The target is a stress-response A/B barrel domain-containing protein. The site addressed by the binder, a nanobody, comprises a helical surface and an adjoining loop and strand. Every structure and outcome described here is a computational prediction, and none is a measurement.

Target sequence: MIVHIAIYKWKRGTAPQDVKYAIKEVRSLKRKVKGLIDIHCGENFSKWNERYTHAFIVLAKNQKALDAYRNHPDHIKVAKKIDQMDGGSIGIDFED

Starting nanobody: QVQLVESGGGSVQAGGSLRLSCAASGRTSRIKVMAWFRQAPGKERENVAVIDTGGKKIYYAESVKGRFTISRDNAKNTVYLQMNSLKPEDTAVYYCAATPVDYYDATDEEFFFYWGQGTQVTVSS

In silico complex, binder last:
Amino acid sequence: MIVHIAIYKWKRGTAPQDVKYAIKEVRSLKRKVKGLIDIHCGENFSKWNERYTHAFIVLAKNQKALDAYRNHPDHIKVAKKIDQMDGGSIGIDFED
Amino acid sequence: QVQLVESGGGSVQAGGSLRLSCAASGRTSRIKVMAWFRQAPGKERENVAVIDTGGKKIYYAESVKGRFTISRDNAKNTVYLQMNSLKPEDTAVYYCAATPVDYYDATDEEFFFYWGQGTQVTVSS
């Protein structure tokens, strides 16, 4: 199982509705991509958040499934929107 | 997040050479692939050449293979297109493109996040 994590802080002036829409679109990919175990997205309420306000977590059966997720046309569309809003982000991938 | 600026376009006679440059600035550390595309008047924009960050994966469109060379200077965040043996059919606006997505088939323009404004190349008979 591959755990794919992205954490974000948004550019100043980013509309909350745009963030909510991005979360909705990323969640929808669970049913569009074969081999995804689950997708978790949410607002970071940790006191040690270093201003990273949101996290996106993808649980994939294997690298092939993660690659299918990353290359899906609907993922590319939402990733471009997220990139426009991105004020700072960290990616974390590990096998569990 | 990334800005791309092309240079080196111009007019040349058939058989001549030009070198295009594309300088990337901004959050360039996340760029995985850079490419050149071109668009002739009245035609669809098409991939010309692709290079990954390591310079190990290089692709050329069949129409330019053997005549064009893509290269990059990672220290300058710059990609080049050396165009030799130019033909009138090479006349187009040439666009630099970049993406943070590391993928196999990097010829589809929808996978590219960042685009330059383009530079005109005109090849006369």

Residues are numbered sequentially along each chain, not by an antibody scheme. In the starting model, the binder's CDR3 lies against target residues N71, I76, A79, K80 and D83. Its CDR1 reaches target D86 and S89, and framework residue Q1 hydrogen-bonds to the target backbone at D83 and D86. Each mutant is made from and compared with the current lead, initially this design.

The double substitution F113L/Y114D in CDR3 is predicted to be strongly deleterious. In the current lead, F113 rests against target A79, K80 and D83, while Y114 lies on D83 and hydrogen-bonds to it. The mutant has no reliable placement on the target. It lacks both rings, and its new carboxylate would probably be repelled by D83.

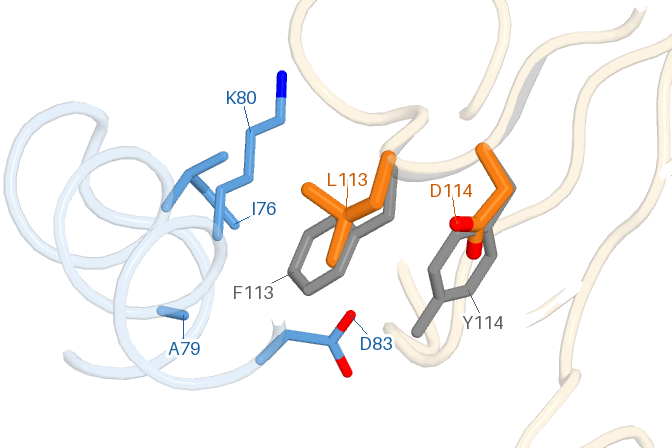
F113L and Y114D overlaid on the current lead's pose, with old side chains in gray, new ones in orange and target I76, A79, K80 and D83 in blue. Here and below, any dashes link polar atoms that lie close in one sampled model; the description keeps to bonds found in a majority of the models.

F113Y with Y114F is far inferior by the score. Both positions remain aromatic, yet the complex cannot be modelled with confidence. Position 114 loses the hydroxyl that can bond to target D83, while position 113 acquires one near target A79, where burying it may be costly.

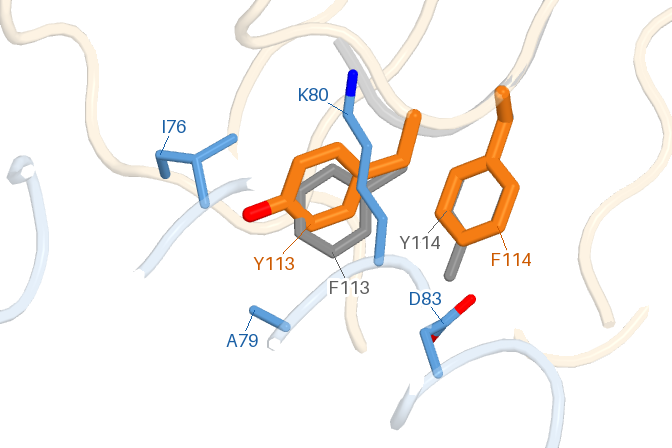
F113Y and Y114F superimposed on the current lead's pose beside target I76, A79, K80 and D83.

The calculation strongly disfavors F113N/Y114Q, for which no dependable binding mode emerges. Amides can form hydrogen bonds, but they presumably cannot replace the broad ring surfaces that cover target A79, K80 and D83.

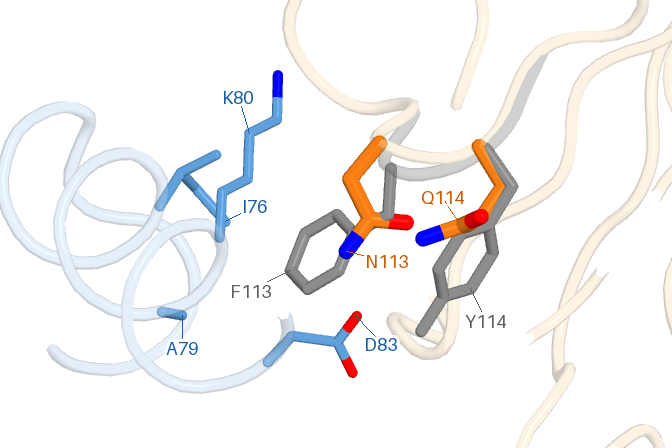
F113N and Y114Q laid onto the current lead's pose, with target I76, A79, K80 and D83.

Combining R30E in CDR1 with F111L in CDR3 gives a much poorer predicted binder. R30 ordinarily forms a salt bridge with target D86 and hydrogen-bonds to S89, and F111 lies against target I76. The mutant's orientation is uncertain. Charge reversal beside D86 is a plausible cause, although leucine may also cover I76 less well.

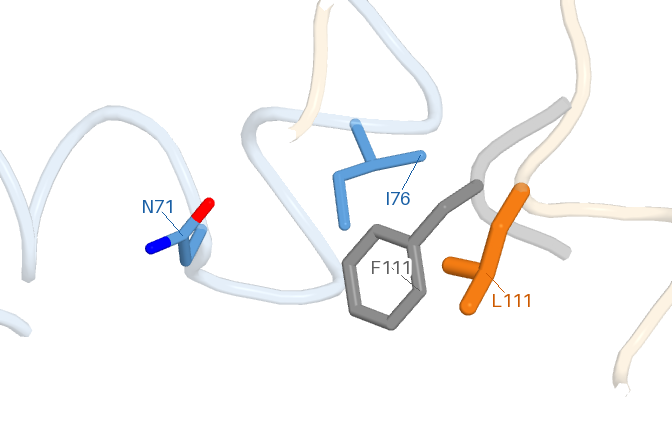
F111L beside target N71 and I76.

The R27A/Y114F mutant is far inferior by the score and is not confidently docked. Alanine cannot keep the salt bridge from R27 to target D86, and phenylalanine has no hydroxyl to offer target D83. Polar partners for these acidic residues appear to matter, but the two losses cannot be separated.

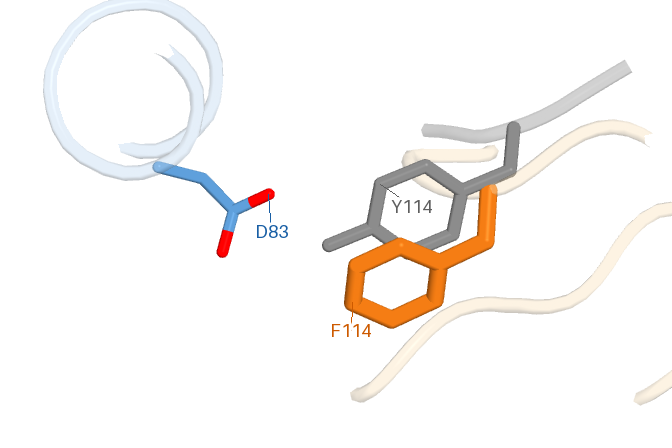
Y114F next to target D83.

R27N together with V101I is predicted to be deleterious. Asparagine removes the charge that pairs with target D86, and isoleucine enlarges a CDR3 side chain already touching target I76. With no trustworthy model of this complex, lost charge pairing and crowding both remain possible explanations.

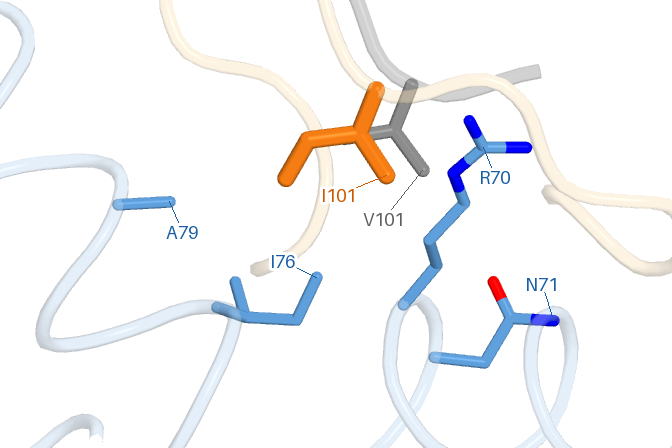
V101I among target R70, N71, I76 and A79.

The pair R30S/E110D is disfavored by the calculation, and its placement is unresolved. Serine is uncharged and probably too short to reproduce the contacts of R30 with target D86 and S89. E110 bonds to target K80 through its backbone, which aspartate could also do, so R30S is the likelier liability.

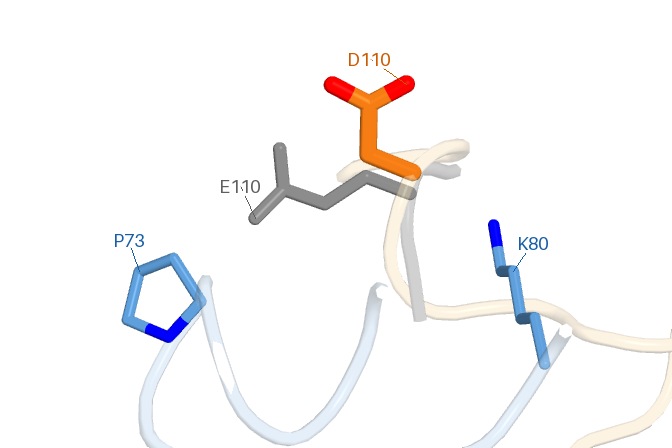
E110D with target P73 and K80.

Y103V with E110D, both in CDR3, is far superior by the score. Whereas Y103 leans on target N71, V103 only grazes it, and D110 keeps the backbone hydrogen bond to target K80. The gains occur at neighboring binder residues: the backbones of D102 and Y104 now bond to N71, and Y104 also bonds to the backbone of target A68. Removing the bulky ring may let the loop settle against the helix, although neither substitution is tested alone. Both are carried forward, and this mutant becomes the current lead.

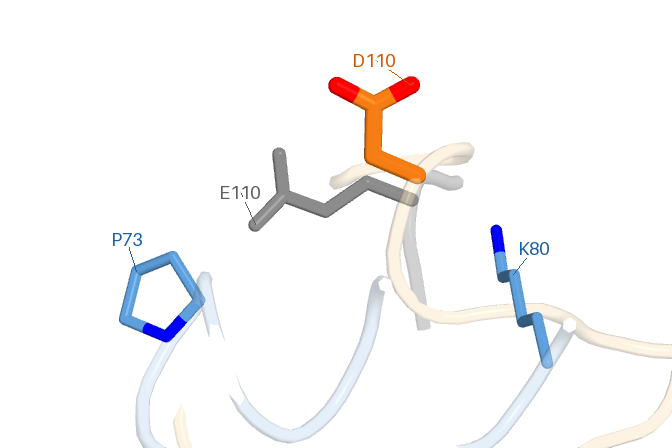
E110D, from the Y103V/E110D mutant, near target P73 and K80.

V101D/F111L is a much poorer predicted binder than the current lead and lacks a reliable pose. Before substitution, V101 contacts target R70 and I76, and F111 also contacts I76. Aspartate could in principle pair with R70, but placing a charge against nonpolar I76 while removing the nearby ring probably costs more than it returns.

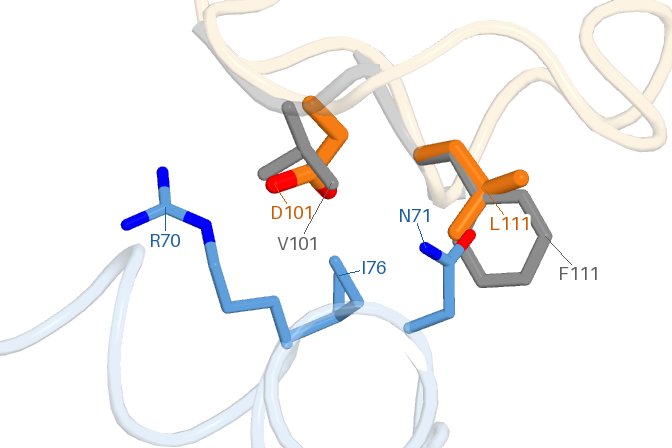
V101D and F111L overlaid on the current lead's pose by target R70, N71 and I76.

Introducing V101H and F113L is predicted to be strongly deleterious, and the arrangement of the two chains becomes uncertain. Histidine is larger and more polar than the valine that fits against target R70 and I76. Leucine, though hydrophobic, may fill the space over target A79, K80 and D83 less completely than phenylalanine.

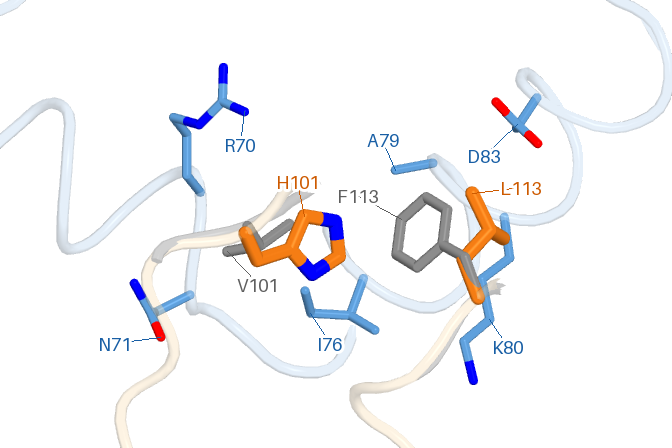
V101H and F113L superimposed on the current lead's pose, with target R70, N71, I76, A79, K80 and D83.

F113W paired with Y114L is heavily disfavored by the calculation. No convincing complex is obtained. Tryptophan may be too large for the surface around target A79 and K80, and the leucine side chain cannot hydrogen-bond to target D83 as tyrosine does.

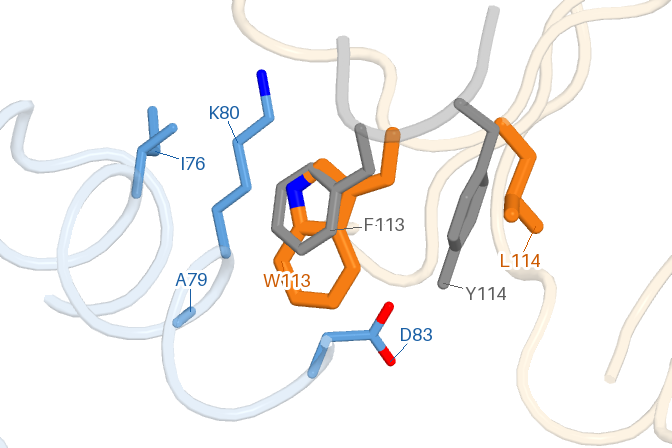
F113W and Y114L beside target I76, A79, K80 and D83.

The D102F/F111Y mutant is predicted to be roughly neutral. F102 retains the backbone hydrogen bond to target N71, consistent with a contact that depends little on the side chain. Y111 stays against target I76 and also touches N71 and bonds to its backbone, while binder Q1 regains a bond to the backbone of target D83. The contacts do not explain why these additions bring no net benefit, and neither substitution is retained from this mutant.

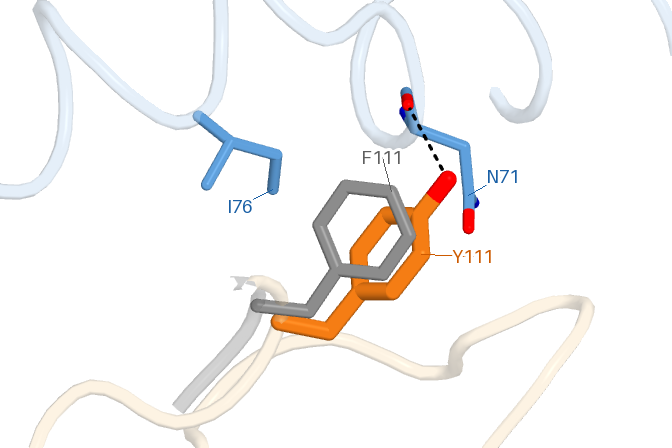
F111Y with target N71 and I76.

With F112H and Y114H, the design is far inferior by the score and cannot be placed reliably. F112 bonds to target K80 through its backbone, which histidine could preserve. The shorter ring at position 114 may fail to engage target D83 as tyrosine does, making Y114H the more plausible cause.

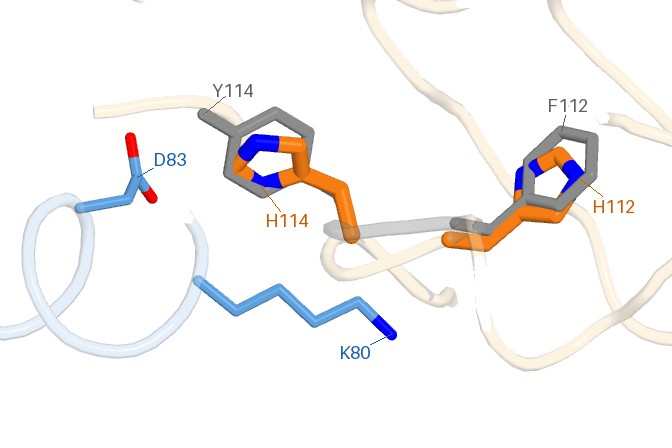
F112H and Y114H laid onto the current lead's pose near target K80 and D83.

F111Y combined with F112Y yields a better predicted binder. Y111 again keeps its contact with target I76 while touching N71 and hydrogen-bonding to that residue's backbone. Y112 maintains the backbone bond to target K80, and binder Y104 gains packing against target A68. Tyrosine seems suited to position 111, where nonpolar and polar target groups adjoin. However, F111Y is neutral alongside D102F, so either F112Y contributes here or D102F offsets a benefit there. This mutant becomes the current lead, carrying both tyrosines forward.

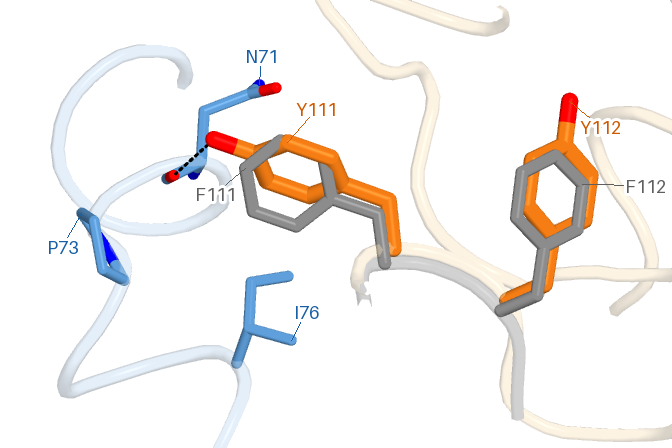
F111Y and F112Y beside target N71, P73 and I76.

The calculation strongly disfavors Y104K/F113Y, which has no well-defined binding mode. In the current lead, Y104 spreads over target D67, A68 and N71, and F113 touches target I76 as well as A79, K80 and D83. Lysine might pair with D67 but lacks the flat ring, and the hydroxyl at position 113 may again be poorly accommodated.

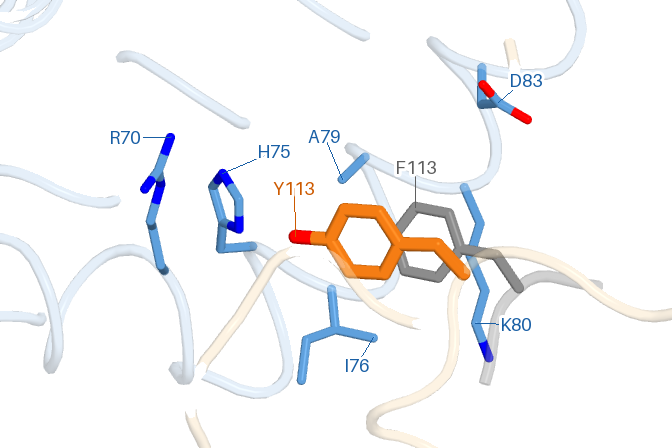
F113Y among target R70, H75, I76, A79, K80 and D83.

R30S with the CDR2 substitution I58T is inferior by the score. S30 makes no persistent contact, giving up the salt bridge to target D86 and the hydrogen bonds to S89. Position 58 does not steadily engage the target before or after the change, so the lost arginine probably accounts for the decline, in line with R30S/E110D.

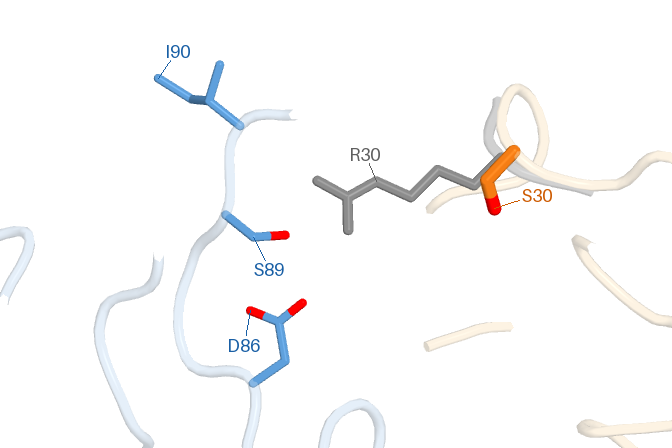
R30S near target D86, S89 and I90.

Y112T/Y114I is predicted to be strongly deleterious, and its docking is uncertain. Threonine could still offer its backbone to target K80, but isoleucine has neither the ring nor the hydroxyl that Y114 presents to target D83. The two beta-branched residues may also alter the shape of the loop.

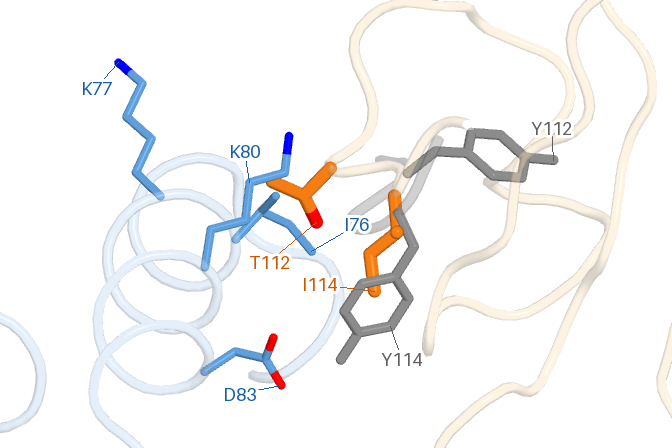
Y112T and Y114I overlaid on the current lead's pose, with target I76, K77, K80 and D83.

The Y104H/Y111L mutant is a much poorer predicted binder. H104 still touches target N71 and bonds to it through the binder backbone, but no longer engages D67 or A68. L111 keeps target I76 and loses N71. A new contact between binder Q1 and target K11 evidently does not compensate, suggesting that the reach and hydroxyl of one or both tyrosines are important.

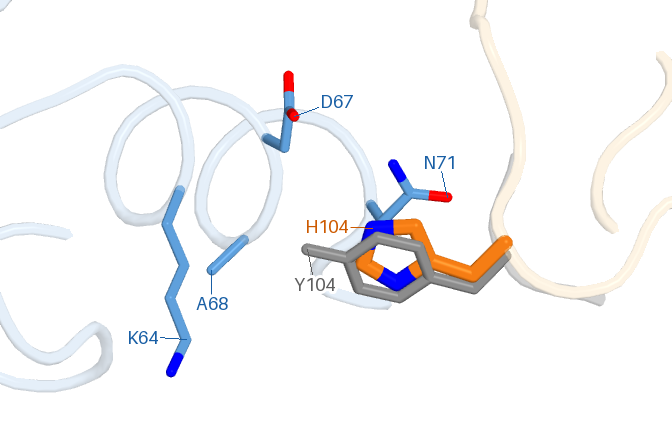
Y104H beside target K64, D67, A68 and N71.

R27Q together with Y104D is far inferior by the score. Q27 loses the salt bridge to target D86 and finds no lasting replacement. D104 retains the contacts with target N71 but not those with D67 and A68, and binder V101 no longer rests on target R70. Repulsion between D104 and target D67 may add to these losses.

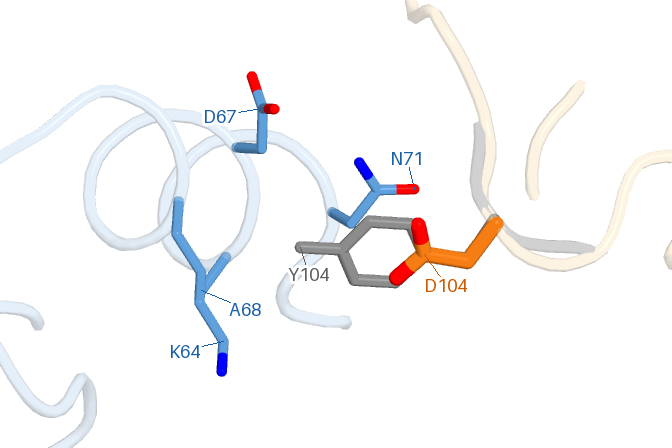
Y104D with target K64, D67, A68 and N71.

The best design overall carries Y103V, E110D, F111Y and F112Y. It is strongly favored over the starting nanobody by the calculation, although its predicted interface is only moderately confident.

Final nanobody: QVQLVESGGGSVQAGGSLRLSCAASGRTSRIKVMAWFRQAPGKERENVAVIDTGGKKIYYAESVKGRFTISRDNAKNTVYLQMNSLKPEDTAVYYCAATPVDVYDATDEDYYFYWGQGTQVTVSS

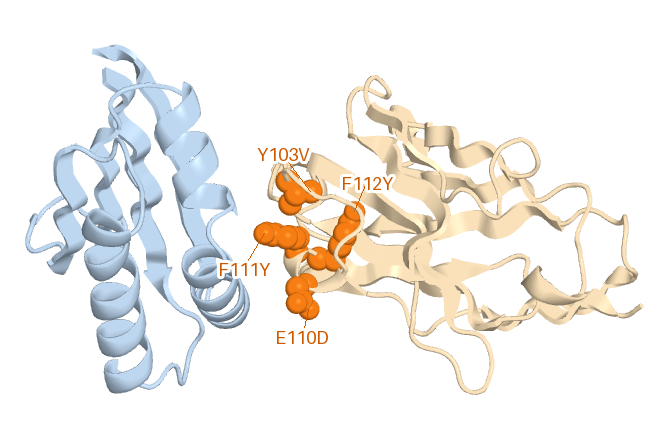
The whole final complex, with the target in pale blue, the binder in pale orange and the side chains of V103, D110, Y111 and Y112 as orange spheres.

The predictions favor a binder that covers the target's helical surface with aromatic CDR3 residues and meets its acidic loop with CDR1 arginines. Because substitutions come in pairs, preferences at single positions are inferences. Tyrosine is favored at binder position 104 against target D67, A68 and N71, at 111 between N71 and I76, and at 114 against D83. Phenylalanine suits position 113, over target I76, A79, K80 and D83, and compact, nonpolar valine suits position 101, beside target R70 and I76. Binder R27 and R30 supply positive charge to target D86, with R30 also bonding to S89.

Binder positions 102, 110 and 112 bond through their backbones and accept some side-chain changes, while a smaller residue at 103 may help its neighbors reach the helix. The predictions argue against removing or reversing the CDR1 charges, placing polar or bulkier groups at 101, and putting leucine at 111. They also argue against replacing Y104, F113 or Y114: every mutant that does so is a much poorer predicted binder, even when the replacement is another aromatic residue.